User: What is the target, and where is the site?

Expert: It is a RusA family crossover junction endodeoxyribonuclease from Actinomycetes. The modelled site covers several strands and neighbouring loops, including both ends of the chain.

User: Here is the target: MISFFVPGTPAGQGSKTFYGKGRMAESSKKLKPWRDEVTRVAKLHALDAPIDLPVRVYATFWIERPGRPKFADYPATPFDLDKLCRGVGDALQQSGLLKDDSRIVTWVAKKRWALDTPGASISIEPVTPAD

And the starting antibody Fv: VH: QVQLQQSGPELVKPGVSVKISCKASGYNFTYFYMYWVKQRPGQGLEWIGWIDPGNGKTKYNEKFKGKATLTADTSSSTASMQLSSLTSEDSAVYFCARYSLAPKSYWGQGTSVTVSS VL: DIVLTQSPASLAVSLGQRATISCRASESVSQPLEEFINWYQQKPGQPPKLLIYRLDDLASGIPARFSGSGSRTDFTLTINPVEADDVATYYCQQDLNGKMTFGSGTKLEIK

The predicted pose of the binder on its target:
């Protein structure tokens, strides 16, 4: 079991096809710093060789709560959860923790309002047919 | 089915070493860390360390550095812990565990070590 | 290092009532522990048994009368209703950053 927390503002990869220019530029500015931080923290947990077997990844994204949220109980707003997972998968591969993000056969992921520190709680475990 | 079968009870004198074994079956032994946990009579649980059987890498609780040595033999699917320079403080039940979040963790039956003068 | 302190150390509860067990983390540096908190049940002469993982997820085969909750440094195991089979010692546990820490333990008895 590999488990760690990445502090920061979670951001996902967005499409560049349709946006207000300010919105797309803002999204691009946010993604790289976040993905770099996930990569840096994941590298601290990297082994002598990358993990090269099927894995399950647990990810909880802690989103900073705005003063007037559209949905009080859950961050049901951008970024999309699947985009956040893609960013983490890319960072796990780039860090050398995983050989290839295609090794991720199961995601267990959720978005929550952060209580104190925004970021992501990440756990990685192998999957076997016996389980 | 996943099983962790530990070696039998040990009654030993102070100052010697003992080796406890944990034989795994029912899963790929090299996929999961093996954790070791100490429990003194009437006391709580203490993490000793873990070993990655795939590459021999270990992590120890600082309290057990120099006391415990973790090894794994992939040919027999057996993890082992050696306890050195035994004292009465080492008298405990020792568990191995294949730690997993889902669907569950698997634990050995425990090995009792009694250090008597 | 994170220290997990449980309260009460022992608890006597009537059958059919609610039992509440607290676990407090001593960590002064604020790292979210919610997804790294697990709960175990241990009966005498047996290994620990996983009840709850990642704060509030039931382990395989665990009945829904067990539940976990909490935030920041304060976590709770609730057993409702308590049954005779629940006589055991309960431990919270965390596994952040590849280190494993167990709580001090809470012994549950039926009165």
């Amino acid at each position: 079991m590999i488990s760690f927390f990445v502090p920061g503002t979670p951001a996902g990869q967005g499409s560049k096809t349709f946006y207000g220019k300010g919105r797309m530029a803002e999204s691009s500015k946010k993604l790289k710093p976040w993905r770099d931080e996930v990569t840096r923290v994941a590298k601290l947990h990297a082994l002598d060789a990358p993990i090269d077997l099927p894995v399950r990844v647990y990810a909880t994204f802690w989103i900073e709560r705005p003063g007037r949220p559209k949905f009080a109980d859950y961050p049901a707003t951008p970024f999309d959860l699947d985009k956040l997972c893609r960013g983490v998968g890319d960072a796990l591969q780039q860090s050398g923790l995983l050989k290839d993000d295609s090794r991720i056969v199961t995601w267990v992921a959720k978005k929550r309002w952060a209580l104190d520190t925004p970021g992501a709680s990440i756990s990685i475990e192998p999957v076997t047919p016996a389980d | 089915q996943v099983q962790l079968q530990q070696s039998g009870p040990e009654l030993v004198k102070p100052g010697v070493s003992v080796k406890i074994s944990c034989k795994a079956s029912g899963y790929n032994f090299t996929y999961f860390y093996m954790y070791w946990v100490k429990q003194r009579p009437g006391q709580g649980l203490e993490w000793i360390g873990w070993i990655d059987p795939g590459n021999g890498k270990t992590k120890y609780n600082e309290k057990f550095k120099g006391k415990a040595t973790l090894t794994a033999d992939t040919s027999s699917s057996t993890a082992s812990m050696q306890l050195s320079s035994l004292t009465s403080e080492d008298s405990a039940v020792y568990f191995c565990a294949r730690y997993s979040l889902a669907p569950k963790s698997y634990w050995g039956q425990g090995t009792s070590v009694t250090v008597s003068s | 290092d994170i220290v997990l302190t449980q309260s009460p150390a022992s608890l006597a509860v009537s059958l059919g009532q609610r039992a509440t067990i607290s676990c407090r983390a001593s960590e002064s540096v604020s790292q979210p522990l919610e997804e790294f908190i697990n709960w175990y049940q241990q009966k005498p002469g047996q290994p620990p048994k996983l009840l709850i993982y990642r704060l509030d997820d039931l382990a395989s085969g665990i009945p829904a009368r067990f539940s976990g909750s909490g935030s920041r440094t304060d976590f709770t195991l609730t057993i409702n209703p308590v049954e005779a089979d629940d006589v055991a010692t309960y431990y919270c546990q965390q596994d952040l950053n590849g280190k494993m820490t167990f709580g001090s333990g809470t012994k549950l008895e039926i009165k």

Expert: Numbering runs sequentially along each chain, not by an antibody scheme. All structures and binding changes here are computed, not measured.

User: The first round combines light-chain E35L and R54W. Glu35 forms a salt bridge with target Lys110, while Arg54 touches target Tyr58 and hydrogen-bonds to Thr60. Does this improve, impair or maintain binding?

Expert: It likely impairs it severely. No reliable pose emerges, perhaps because hydrophobic side chains cannot replace those polar contacts.

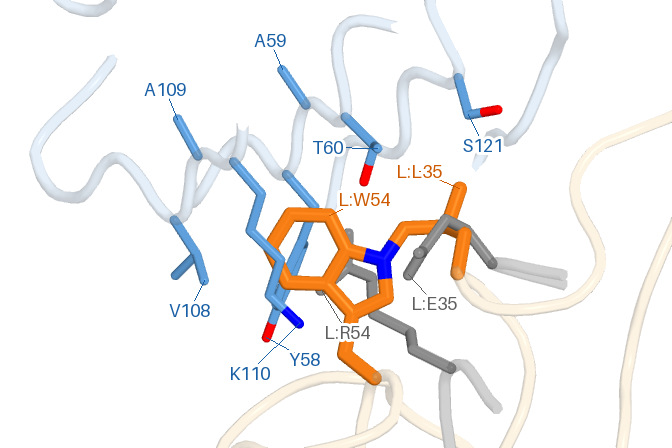
Light-chain E35L and R54W near target Tyr58, Thr60 and Lys110, with old side chains gray, new ones orange and target residues blue. Only one of the repeated predictions is pictured each time, with dashes for its possible hydrogen bonds; a bond that most other predictions lack is treated as absent in the text.

User: Heavy-chain Phe32 rests against target Pro126 and Thr128, and heavy-chain Tyr35 grazes target Met1. Is binding preserved with F32D and Y35H?

Expert: No, predicted binding falls sharply, with no dependable pose. A carboxylate probably suits the proline ring poorly, though either mutation could contribute.

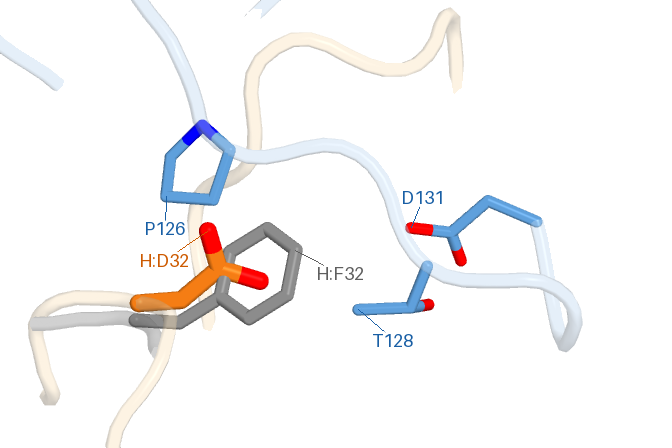
Heavy-chain F32D, overlaid on the earlier pose, near target Pro126 and Thr128.

User: How does heavy-chain F32L alone, at that same contact, rank against the current lead?

Expert: Far below it in predicted binding, without a convincing pose. Hydrophobicity alone seems insufficient, so the flat ring may matter.

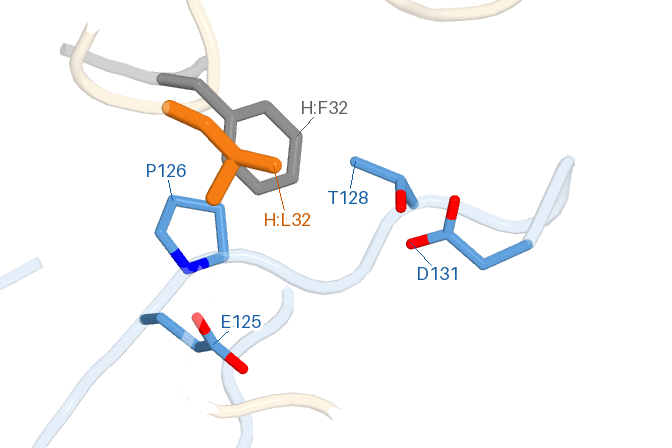
Heavy-chain F32L near target Pro126 and Thr128.

User: Heavy-chain Leu101 contacts target Met1 and Tyr58, and its backbone hydrogen-bonds to Glu125. Does L101G compromise binding?

Expert: Yes, severely, in the prediction. The placement becomes uncertain, plausibly because glycine removes packing and loosens the loop.

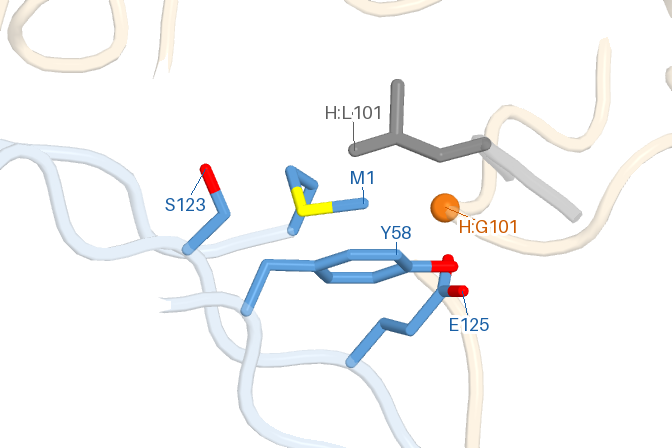
Heavy-chain L101G, overlaid on the earlier pose, near target Met1 and Tyr58.

User: Light-chain Phe36 lies against target Ser3, Phe4 and Ser121. Light-chain Asn97 pairs backbones with target Ser3 and touches His45. What is the estimate for F36T with N97T?

Expert: Binding is likely much impaired. Neither threonine holds a contact, and light-chain Leu96 leaves target Phe4. Hydrogen bonds gained elsewhere apparently cannot compensate.

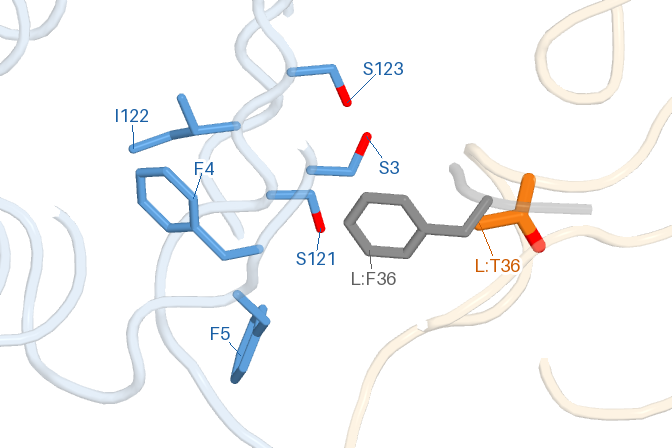
Light-chain F36T near target Ser3, Phe4 and Ser121.

User: Is binding preserved if that phenylalanine alone changes, through light-chain F36L?

Expert: No, it is predicted to drop steeply. Leucine only brushes target Ser3, and light-chain Leu96 again loses target Phe4. The ring seems to support neighbouring contacts too.

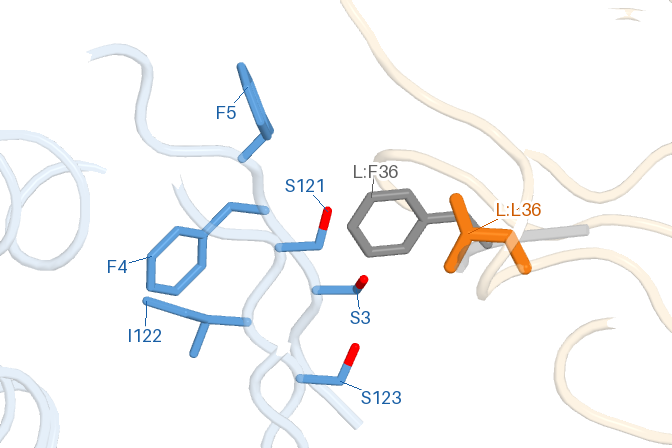
Light-chain F36L near target Ser3, Phe4 and Ser121.

User: Heavy-chain Pro103 has no lasting contact with the target. Where does P103E rank?

Expert: Above the starting design in predicted binding, so it becomes the current lead. Glutamate forms a salt bridge with target Arg56 and a hydrogen bond to Thr128, which probably explains the gain.

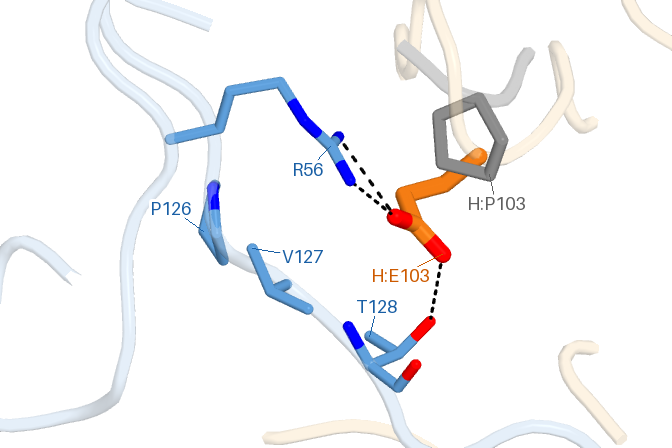
Heavy-chain P103E near target Arg56 and Thr128, with the old binder overlaid on the new pose.

User: Heavy-chain Ala102 touches target Arg56 and bonds through its backbone to Glu125. Light-chain Leu96 meets target Phe4. Do A102V and L96F compromise binding?

Expert: Yes, the computed loss is large, and no pose is trustworthy. Either bulkier side chain might crowd the interface.

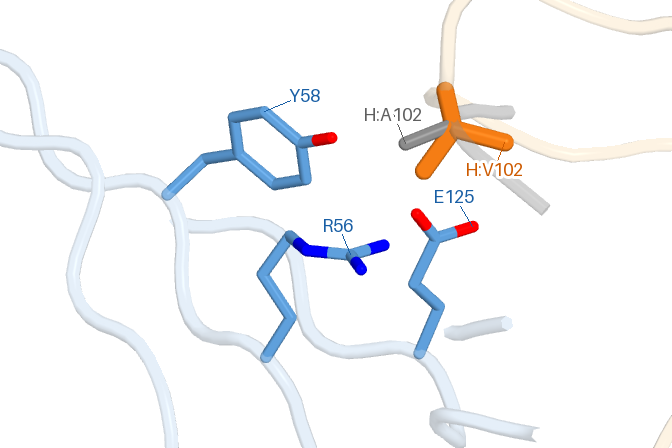
Heavy-chain A102V near target Arg56, Tyr58 and Glu125.

User: Heavy-chain Tyr31 contacts target Leu53, and heavy-chain Ser100 skims target Glu125. What should Y31N with S100T do?

Expert: Likely impair binding greatly. The antibody docks differently, with its Asn31 faintly touching target Lys43 and Asp48, and its Thr100 against target Leu44. The original fit appears disrupted.

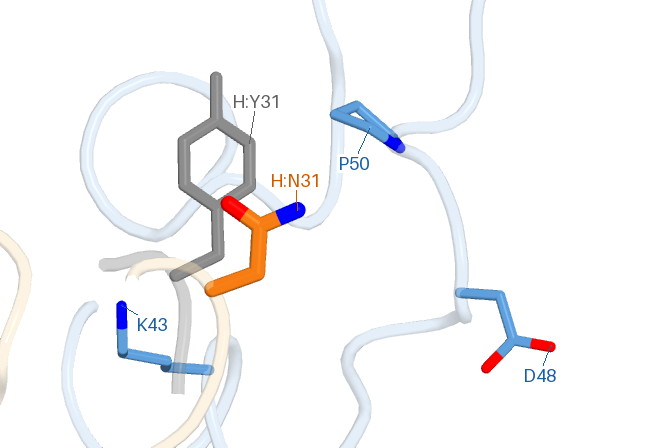
Heavy-chain Y31N near target Lys43, Asp48 and Pro50, with the old binder overlaid on the new pose.

User: This round pairs heavy-chain S100F, beside target Glu125, with light-chain P32A, whose proline touches target Phe5. Is binding preserved?

Expert: No, it is expected to be far weaker, with no settled pose. The new phenylalanine may not fit, or losing proline may relax the light-chain loop.

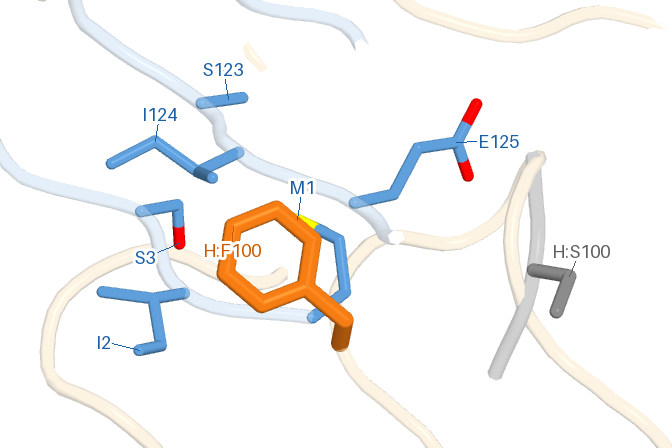
Heavy-chain S100F, overlaid on the earlier pose, near target Met1 and Glu125.

User: How do heavy-chain A102F and light-chain F36S rank together? The old residues touch target Arg56 and Phe4, respectively.

Expert: Far below the current lead in modelled binding, with no credible pose. Losing light-chain Phe36 was costly before, so A102F cannot be judged separately.

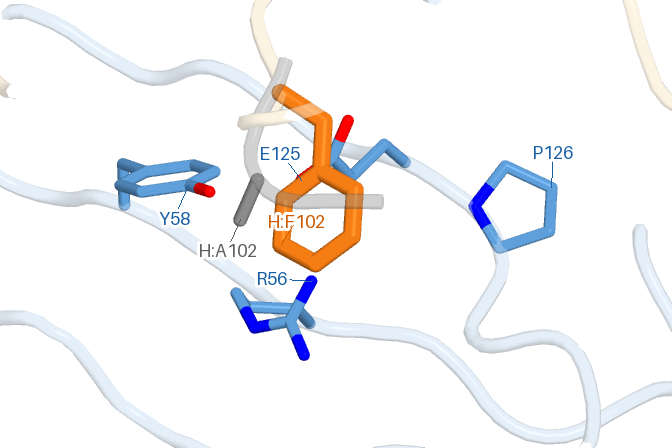
Heavy-chain A102F, overlaid on the earlier pose, near target Arg56 and Tyr58.

User: Heavy-chain Gly54 makes no stable contact, while light-chain Leu96 rests on target Phe4. Do G54R and L96T compromise binding?

Expert: Yes, the predicted loss is large. Neither new residue engages, the pose shifts, and heavy-chain Glu103 loses its bridge to target Arg56. The leucine may help hold the orientation.

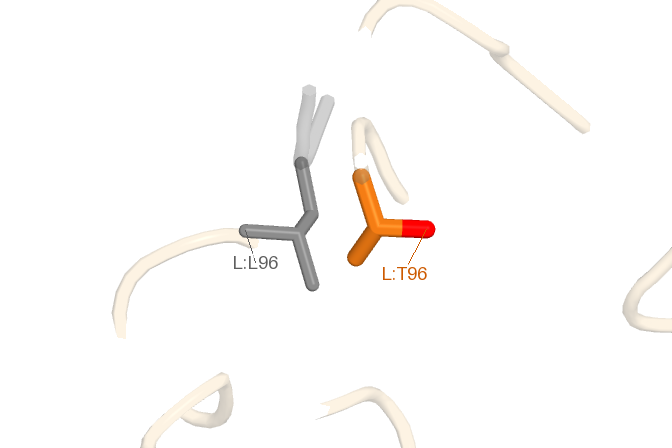
Light-chain L96T, with the old binder overlaid on the new pose and no target residue close enough to draw.

User: Heavy-chain Asp52 grazes target Leu47, and heavy-chain Ala102 contacts target Arg56 and Glu125. What is the estimate for D52N with A102K?

Expert: They likely improve binding, and both join the current lead. Asn52 still grazes target Leu47. Lys102 keeps alanine's contacts and adds a backbone hydrogen bond to target Tyr58, while light-chain Asp57 gains a salt bridge to target Lys110. The interface may seat better, but neither mutation is tested alone.

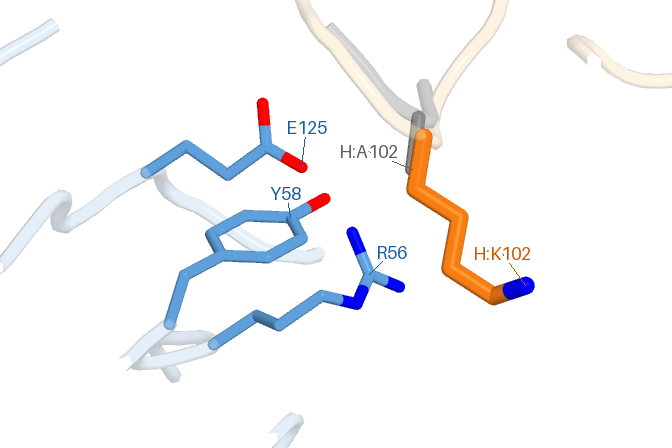
Heavy-chain A102K near target Arg56, Tyr58 and Glu125.

User: Is binding preserved with heavy-chain Y31N alone, where tyrosine touches target Leu53?

Expert: Yes, essentially, in the prediction, and the current lead keeps tyrosine. Asparagine also reaches target Leu53, so the ring seems dispensable. That casts suspicion on heavy-chain S100T in the earlier pair, although the background has changed.

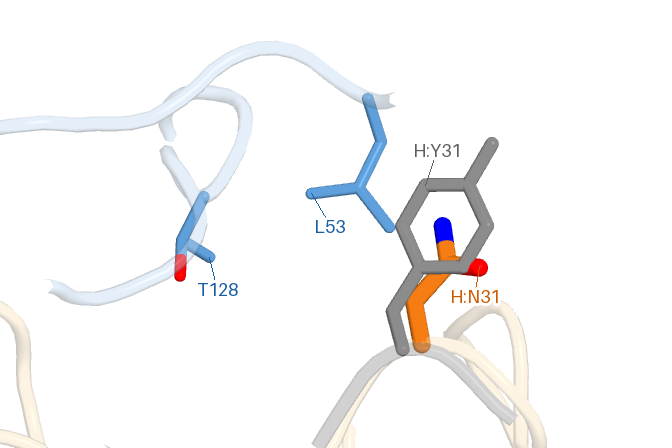
Heavy-chain Y31N near target Leu53 and Thr128.

User: Light-chain Asp56 forms salt bridges with target Lys110 and Arg112, and light-chain Asp57 with that same lysine. Where does D56S with D57H rank?

Expert: Far below the current lead in predicted binding. The pose is unresolved, plausibly because this basic patch loses acidic partners.

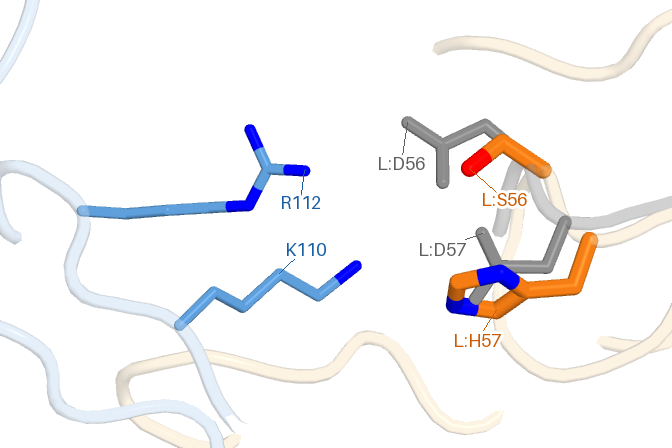
Light-chain D56S and D57H, overlaid on the earlier pose, near target Lys110 and Arg112.

User: Heavy-chain Tyr99 touches target Met1, and the backbone of light-chain Asp95 hydrogen-bonds to target Ser3. Do Y99I and D95Y compromise binding?

Expert: No, they are a predicted improvement, and both are kept. Ile99 holds no contact, but Tyr95 lies against target Met1 and hydrogen-bonds to its backbone. Heavy-chain Arg98 gains a salt bridge to target Asp131, while heavy-chain Ser100 loses a hydrogen bond to target Glu125. The new tyrosine may take over from the old one, though the two effects are not separated.

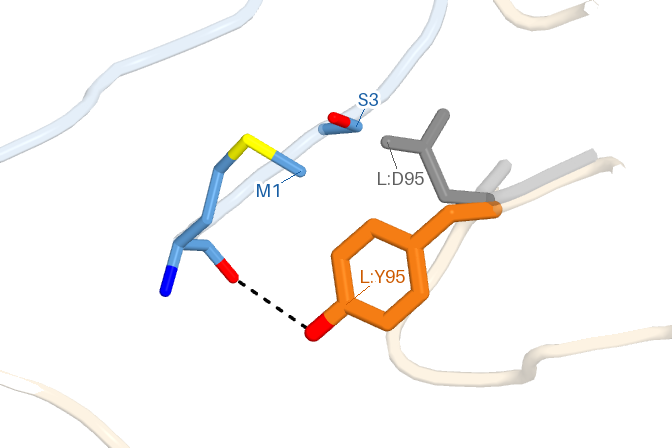
Light-chain D95Y near target Met1 and Ser3.

User: Which design is best overall?

Expert: The one with heavy-chain D52N, Y99I, A102K and P103E plus light-chain D95Y. It has a confidently modelled interface and is predicted to bind far better than the start.

Its sequence is: VH: QVQLQQSGPELVKPGVSVKISCKASGYNFTYFYMYWVKQRPGQGLEWIGWINPGNGKTKYNEKFKGKATLTADTSSSTASMQLSSLTSEDSAVYFCARISLKEKSYWGQGTSVTVSS VL: DIVLTQSPASLAVSLGQRATISCRASESVSQPLEEFINWYQQKPGQPPKLLIYRLDDLASGIPARFSGSGSRTDFTLTINPVEADDVATYYCQQYLNGKMTFGSGTKLEIK

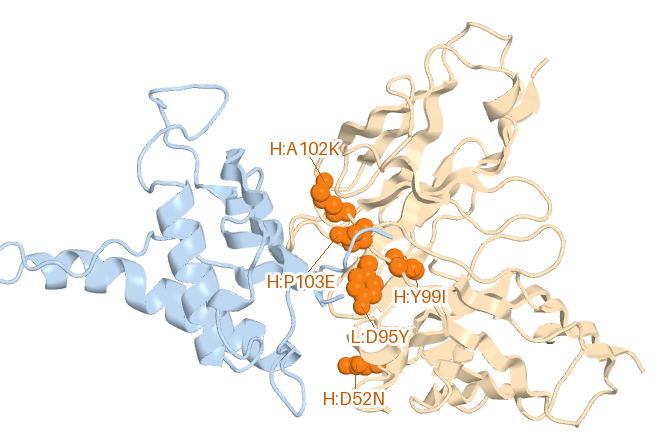
The final complex, with the target pale blue, the binder pale orange and mutated side chains as orange spheres.

User: What does this target want from a binder?

Expert: The predictions favor phenylalanine at heavy-chain 32, against target Pro126, and at light-chain 36, against target Ser3 and Phe4. They also favor heavy-chain Leu101 against target Met1 and Tyr58, and an acid at heavy-chain 103 facing target Arg56.

Less certainly, paired mutations support acidic light-chain residues around target Lys110, light-chain Tyr95 and Leu96, a small serine at heavy-chain 100 and lysine at heavy-chain 102. Heavy-chain 31 accepts tyrosine or asparagine. The predictions argue against shrinking the hydrophobic anchors, even from phenylalanine to leucine, and against stripping charge from the residues facing the target's basic patch.